# Fitting an antibody Fv to an archaeal HicB-like antitoxin

This site posed a problem of mixed chemistry. A helical face of small and aromatic residues lay beside strands rich in glutamate, so a binder had to cover nonpolar surface while accommodating carboxylates that are costly to strip of water. The target was a HicB-like antitoxin domain-containing protein from an unclassified Candidatus Bathyarchaeota archaeon.

Target sequence: MGGVMVKVKGLKLTVVLREEEEGGYSAQCLELPGCISEGETREETLANIREAIEGYLEAFPEELDQLMRKKELVGDNCLRSYHPFLGVKSLRL

Starting Fv: VH: EVQLQQSGPELVKPGASVKISCKASGYTSVKSSMNWVKQSHGKSLEWIGDIDTDTGKTSYNQKFKARATLTVDKSSSTAYMELRSLTSEDSAVYYCVKRFKIGLNFGNMIVWGTGTTVTVSS VL: DIVMTQSPASLAVSLGQRATISCRASKSLRRRSFNFLHWYQQKPGQPPKLLIYLADNLKSGVPVRFSGSGSGTDFTLNIHPVEEEDVATYYCQHNLESPMTFGSGTKLEIK

The two are predicted to dock like this:
């Protein structure tokens, strides 16, 4: 499981990719909880999550506004809002 | 912001048909499906079916498949649900619900219409 | 069809206290890392409103006093502290497979 930075609408967003036991990949955007995709390959899954992020922000502009406020409070490093000593879980997730 | 405006209340006789419209306002290039949900007396909720608003491909809950027809008119951004052979058990509020094909496309029923009350009476 | 069983059917809670609502599915709603269970709030005369998706993800704009938990077949919606505006009926819903189905609802009142 690793984080990949993607840029959408001028925002740097963190995507966590996971190779699934049943085959294929899943991806989750940490800054947009529930913005999730899947695919057969890593490349397809990254393309799918990028498309999902774009669609999510276009369809729900209030999510973009709240994300911009969260970035101002926490900065770009939302993974550091987790227990940086213990892992990647976040209270704001 | 996408909003869904449904047609007004319907009072119909048993055996008749009703056709409910659902007009989307606000543009997005994101592909979507229009879903239809029945709510009896403000309690139980039942999924009727969905239609891909781009391709027109439909899928139906088997409970409704024989009596329901879902269509879209892309030029007017309007989806329709026709329900035939109405009985008193069809008296309910009917919602159109747009699901955007974003990520796991079987996820959220994200935008709900205003609801259409159908009353079936003799 | 996956049967969604909610309990209790109704519940009265004092302001500031915790409300706990259960949802049980007749089949596991888990696929890979995700649970395909969602929570809705419906106030009289309004359409349902999504609160929580994929079991434990809070929709943007929903107060943090709402939370979801659970996995597989057993899920919980918690409201703490309960406020006046939380008077509503709450539904769980799955979309793991067709047809998607809803629980019968839980009516929350303030006592």
């Amino acid at each position: 499981m690793g984080g990949v930075m993607v840029k959408v609408k001028g925002l740097k967003l963190t995507v966590v990719l996971r190779e699934e036991e049943e085959g294929g990949y899943s991806a989750q955007c940490l800054e947009l909880p529930g913005c999730i995709s899947e695919g057969e390959t890593r490349e397809e899954t990254l393309a799918n999550i990028r498309e999902a992020i774009e669609g999510y922000l276009e369809a729900f502009p209030e999510e973009l506004d709240q994300l911009m406020r969260k970035k101002e409070l926490v900065g770009d490093n939302c993974l550091r809002s987790y227990h940086p000593f213990l892992g990647v879980k976040s209270l704001r997730l | 912001e996408v909003q869904l405006q449904q047609s007004g209340p319907e009072l119909v006789k048993p055996g008749a048909s009703v056709k409910i419209s659902c007009k989307a306002s606000g543009y997005t290039s994101v592909k979507s499906s229009m879903n239809w949900v029945k709510q009896s007396h403000g309690k139980s909720l039942e999924w009727i079916g969905d239609i891909d608003t781009d391709t027109g491909k439909t899928s139906y809950n088997q409970k409704f498949k024989a009596r329901a027809t879902l269509t879209v008119d892309k030029s007017s951004s309007t989806a329709y649900m026709e329900l035939r052979s109405l009985t008193s058990e069809d008296s309910a509020v009917y919602y159109c619900v747009k699901r955007f094909k974003i990520g796991l496309n079987f996820g959220n029923m994200i935008v709900w219409g205003t609801g259409t009350t159908v009353t079936v009476s003799s | 069809d996956i049967v969604m069983t909610q309990s209790p059917a109704s519940l009265a809670v004092s302001l500031g206290q915790r409300a706990t609502i259960s949802c049980r599915a007749s089949k596991s709603l888990r696929r890979r890392s995700f649970n395909f269970l969602h929570w809705y709030q419906q106030k009289p005369g309004q359409p349902p409103k999504l609160l929580i998706y994929l079991a434990d993800n809070l929709k943007s704009g929903v107060p943090v006093r709402f939370s979801g938990s659970g996995s597989g077949t057993d899920f919980t919606l918690n409201i703490h502290p309960v406020e006046e505006e939380d008077v509503a009926t709450y539904y769980c819903q799955h979309n793991l497979e067709s047809p998607m189905t809803f629980g019968s609802g839980t009516k929350l009142e303030i006592k």

However plausible they seem, all structures and binding effects here were computed, not measured. Binder residues are marked VH or VL, and numbering is sequential along each chain. Each design was built on, and compared with, the best so far, called the incumbent.

## 1. VH M109A/VL F36L

Following VH M109A/VL F36L, the binder was predicted to bind more tightly than the starting Fv, and it became the incumbent. In CDR-H3, VH M109 had made no lasting contact, whereas alanine packed against target F60, and neighbouring VH N108 settled onto target G34. VL position 36 stayed off the target with either residue. The smaller alanine may have let the loop sit closer, but the two changes were not separated.

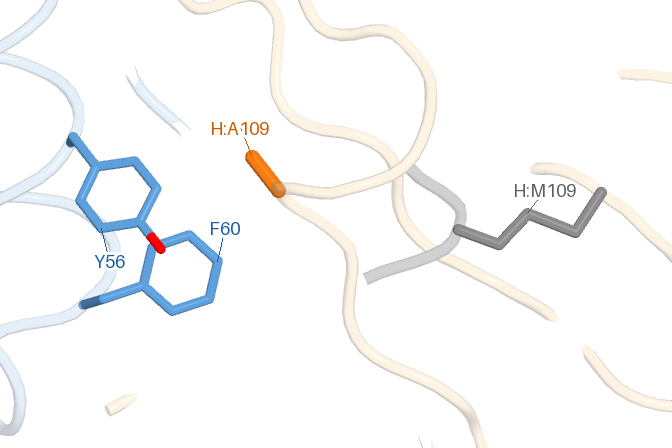
VH M109A near target Y56 and F60, with the old binder laid onto the new pose; close-ups show old side chains gray, new ones orange and target residues blue. These views use one predicted model apiece and draw its polar contacts as dashes; the text goes by what most predictions agree on, which may be fewer bonds.

## 2. VH T55D

VH T55D was computed to bind about as strongly as the incumbent and was not kept. Neither side chain at this CDR-H2 position engaged the target, so the added charge presumably faced solvent.

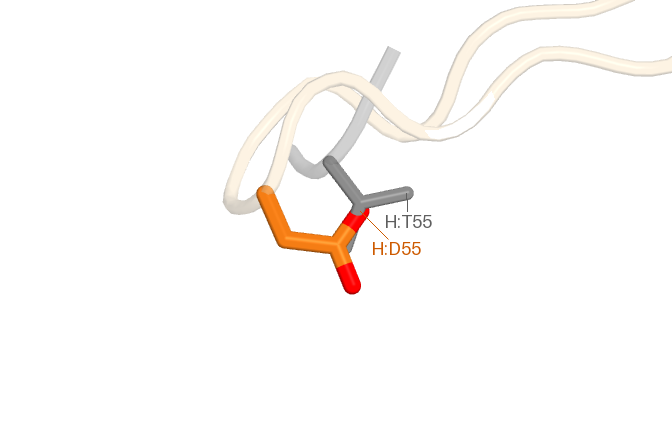
VH T55D, with no target residue close enough to draw.

## 3. VL R30K/N57S

The binder bearing VL R30K/N57S was expected to engage the target about as tightly as the incumbent, which stayed. VL position 30 remained positive and out of contact, while asparagine and serine at VL 57 both merely grazed target Q28.

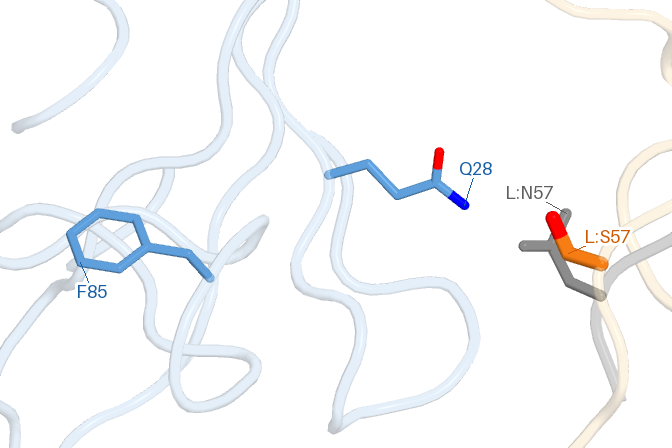
VL N57S with target Q28 and F85.

## 4. VH A109W

My read of the prediction for VH A109W was a probable loss in affinity. Tryptophan kept the contact with target F60 and added target Y56, and VL L54 reached target I36. However, VH N108 came off target G34. I suspect the indole was too bulky for the loop to lie as before.

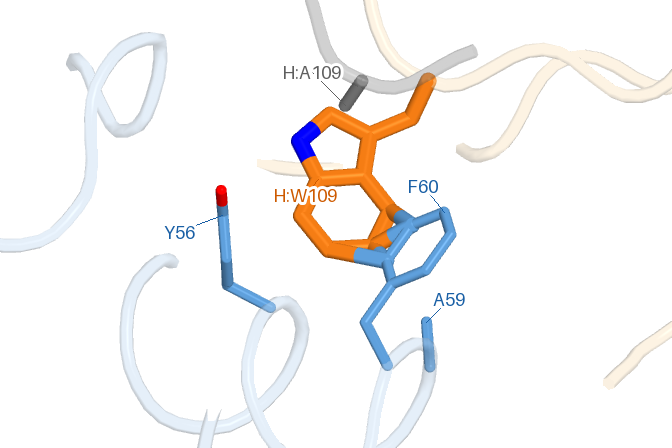
VH A109W with target Y56, A59 and F60.

## 5. VH V30L/VL R30N

Against the incumbent, VH V30L/VL R30N computed as strongly negative for binding. In CDR-H1, VH V30 had rested on target G55, E58 and A59; leucine retained only G55. VH F100 also left target F60, and VH L104 left target S37, despite new hydrogen bonds from VH T28 and N108. VL position 30 touched nothing either way. A poorer fit against the helix seemed likely, though removing positive charge near an acidic target could also have contributed.

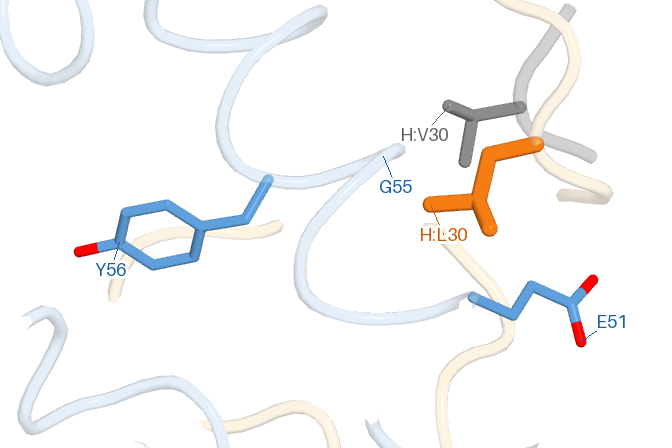
VH V30L with target E51, G55 and Y56, the old binder laid onto the new pose.

## 6. VH A109V

The VH A109V variant was predicted to bind less tightly than the incumbent. Like tryptophan, valine touched target Y56 as well as F60 and cost VH N108 its contact with target G34. The pose also shifted, breaking the backbone hydrogen bond between VH L104 and target I36. Even modest extra bulk apparently unseated the loop.

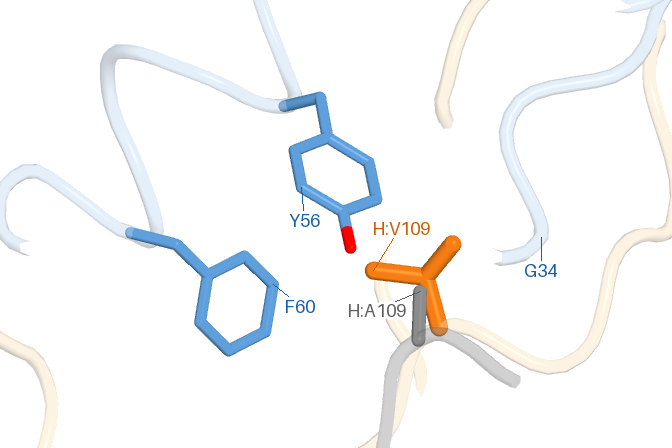
VH A109V with target G34, Y56 and F60.

## 7. VL Y53A

Following VL Y53A, modelled binding tightened, and this design became the incumbent. The framework tyrosine had packed on target P33 and hydrogen-bonded to its backbone; alanine did neither. Instead, VL L54 packed against target I36 and VL K59 hydrogen-bonded to target Y56. The ring may have been holding CDR-L2 away from a better fit.

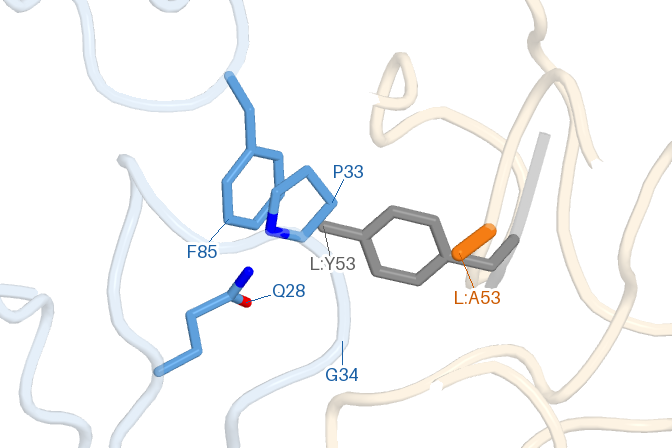
VL Y53A with target Q28, P33, G34 and F85.

## 8. VH L104I

VH L104I came out about level with the incumbent in predicted strength and was not adopted. Isoleucine preserved the backbone hydrogen bond to target I36 and the packing along target I36, S37 and E38. This strand evidently accepted either isomer.

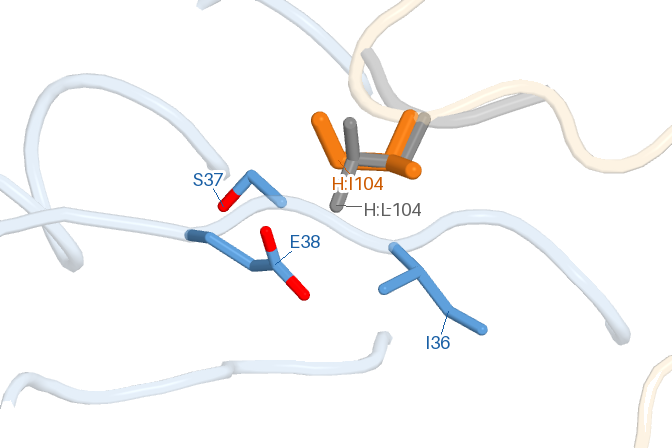
VH L104I with target I36, S37 and E38.

## 9. VH L104V

The binder bearing VH L104V engaged the target less tightly than the incumbent in the model. Valine lost both the strand packing and the backbone hydrogen bond, touching target N48 instead. Since isoleucine is also β-branched, the likelier problem was that valine was too short to anchor the loop.

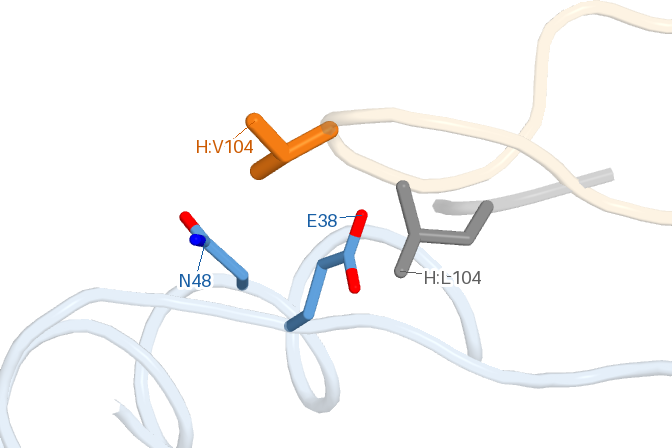
VH L104V with target E38 and N48, the old binder laid onto the new pose.

## 10. VH V30Q/L104S

For VH V30Q/L104S, the calculation pointed to a large loss in affinity. Glutamine only brushed the target helix where valine had packed on G55 and E58. Serine only skimmed target I36, S37 and E38, without the backbone hydrogen bond. Two nonpolar contacts had given way to polar side chains at once, so their shares of the loss were unknown.

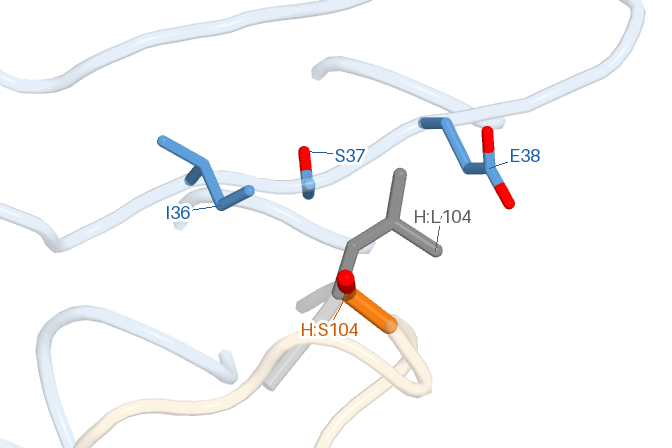
VH L104S with target I36, S37 and E38, the old binder laid onto the new pose.

## 11. VH G103F

The computed outcome of VH G103F was flat for binding, and the incumbent stood. Glycine had hardly met the target, whereas phenylalanine packed on target S37 and N48. Despite further gains elsewhere, VH V30 lost target G55, VH I102 lost target A52, and VH S29 lost its backbone hydrogen bond to target E58. The gains and losses seemed to cancel.

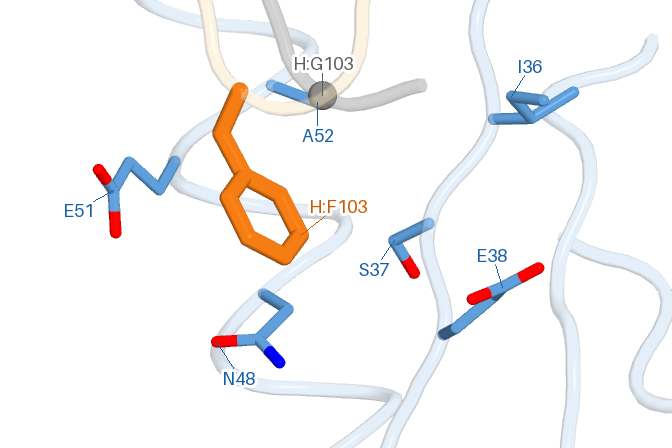
VH G103F with target I36, S37, E38, N48, E51 and A52.

## 12. VH V30T/L104F

The VH V30T/L104F variant was expected to bind far less tightly than the incumbent. Threonine stayed on target G55 and hydrogen-bonded to target E58. Phenylalanine kept only target E38, giving up the backbone bond and the rest of the strand. The pose shifted, and VH F100 left target F60. A ring too large for VH position 104 would fit these observations, but neither change was tested alone.

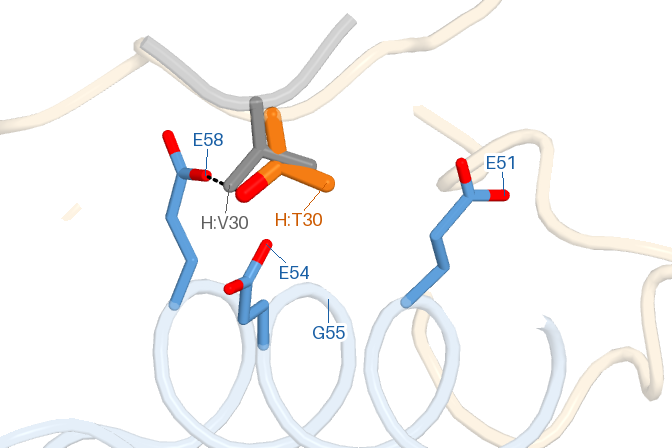
VH V30T with target E51, E54, G55 and E58, the old binder laid onto the new pose.

## 13. VH F100W/VL R32T

Following VH F100W/VL R32T, predicted binding weakened. VH F100 had covered target A59 and F60; tryptophan lay on target G55, E58 and A59, hydrogen-bonding to E58. In CDR-L1, threonine still touched target E20 but lacked arginine's salt bridge to target E38 and hydrogen bond to the target G23 backbone. The pose moved, costing VH L104 its backbone bond and VH I102 its contact with target Y56. Either change could have been responsible.

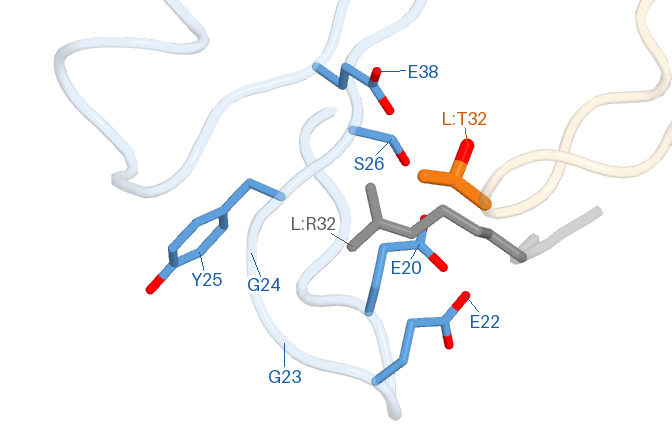
VL R32T with target E20, E22, G23, G24, Y25, S26 and E38.

## 14. VH S29T/VL R32Y

VH S29T/VL R32Y was computed to bind more weakly than the incumbent. Threonine preserved serine's hydrogen bonds to target E58. Tyrosine spread over target E20, E22, S26 and E38 and hydrogen-bonded to E38, but the salt bridge and the bond to target G23 vanished, as did the VL K59 bond to target Y56. Broader packing probably could not replace a positive charge among these glutamates, although the VL change was not isolated.

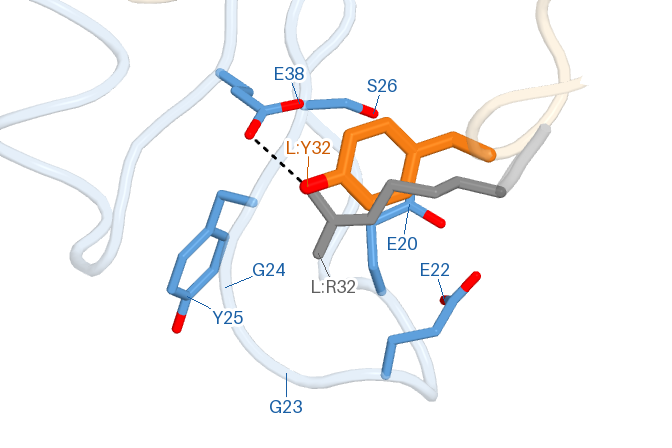
VL R32Y with target E20, E22, G23, G24, Y25, S26 and E38.

## 15. VL S33D/F34K

The binder bearing VL S33D/F34K was predicted to engage the target far less tightly than the incumbent. Serine had hydrogen-bonded to target E20; aspartate put a negative charge beside target E20 and E21. Phenylalanine had packed on target S26 and I36; lysine kept I36 but approached target R18. Both changes thus brought like charges together, a plausible source of repulsion. The salt bridge from VL R31 to target E38 was also lost.

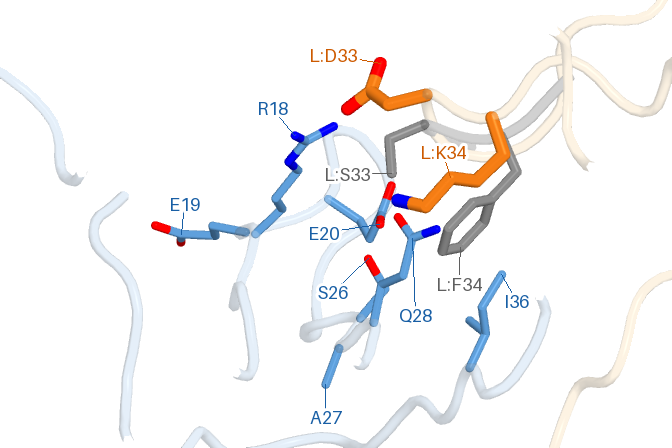
VL S33D/F34K with target R18, E19, E20, S26, A27, Q28 and I36.

## 16. VH N105D/VL R31Y

I read the prediction for VH N105D/VL R31Y as a probable gain in affinity, and both changes were kept. VH position 105 made no steady contact before or after. Tyrosine replaced the VL R31 salt bridge to target E38 with a hydrogen bond, while VL N57 lost a hydrogen bond to target Q28. These contacts did not explain the gain, and neither change could claim it alone.

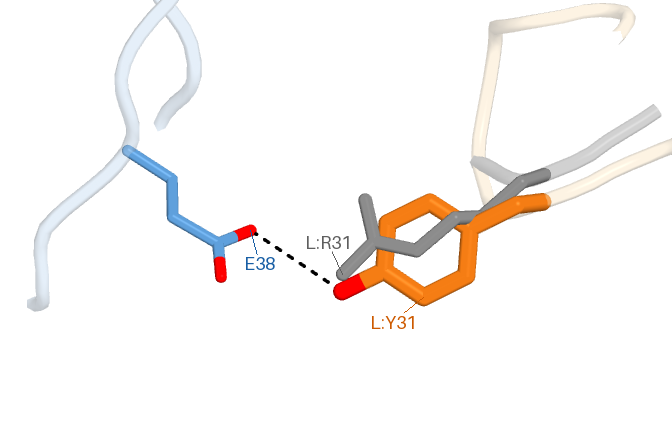
VL R31Y with target E38.

## What the predictions favored

Design 16 was the best overall, carrying VH N105D/M109A and VL R31Y/F36L/Y53A. It was predicted to bind far better than the starting Fv, with a confidently modelled interface.

Final Fv: VH: EVQLQQSGPELVKPGASVKISCKASGYTSVKSSMNWVKQSHGKSLEWIGDIDTDTGKTSYNQKFKARATLTVDKSSSTAYMELRSLTSEDSAVYYCVKRFKIGLDFGNAIVWGTGTTVTVSS VL: DIVMTQSPASLAVSLGQRATISCRASKSLRYRSFNLLHWYQQKPGQPPKLLIALADNLKSGVPVRFSGSGSGTDFTLNIHPVEEEDVATYYCQHNLESPMTFGSGTKLEIK

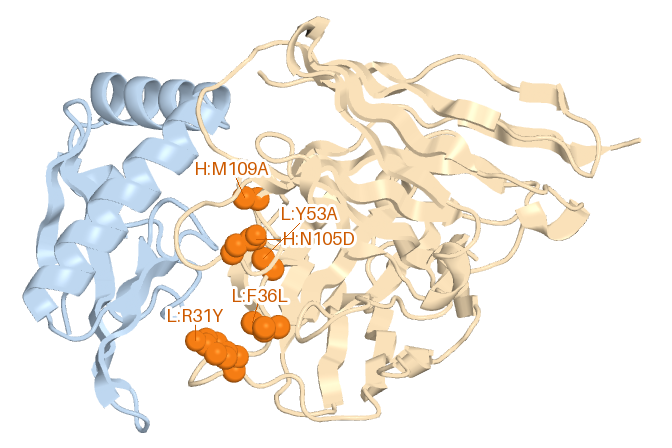
The final complex, with the target pale blue, the binder pale orange and side chains differing from the start as orange spheres.

On the helical face, the predictions favored nonpolar packing: VH V30 on target G55 and E58, VH F100 on target A59 and F60, and VH I102 on target A52, G55 and Y56. Hydroxyls at VH T28 and S29 bonded to target E58. Along the strand, they favored leucine or isoleucine at VH 104, with its backbone bonded to target I36 and VL F34 packing on the same residue.

At the acidic patch, the preferred arrangement had VL R32 paired with target E38, a neutral hydrogen-bonding VL S33 beside target E20, and tyrosine accepted at VL 31. Alanine was favored at VH 109 and VL 53, apparently because it let neighbouring residues reach the target.

The predictions argued against extra bulk at VH 109, a shorter side chain at VH 104, and like charges facing target R18, E20 or E21. Designs that replaced VH V30 or VL R32 also fared worse, though always with a second change. Added contacts were a poor guide whenever they came at the expense of these anchors.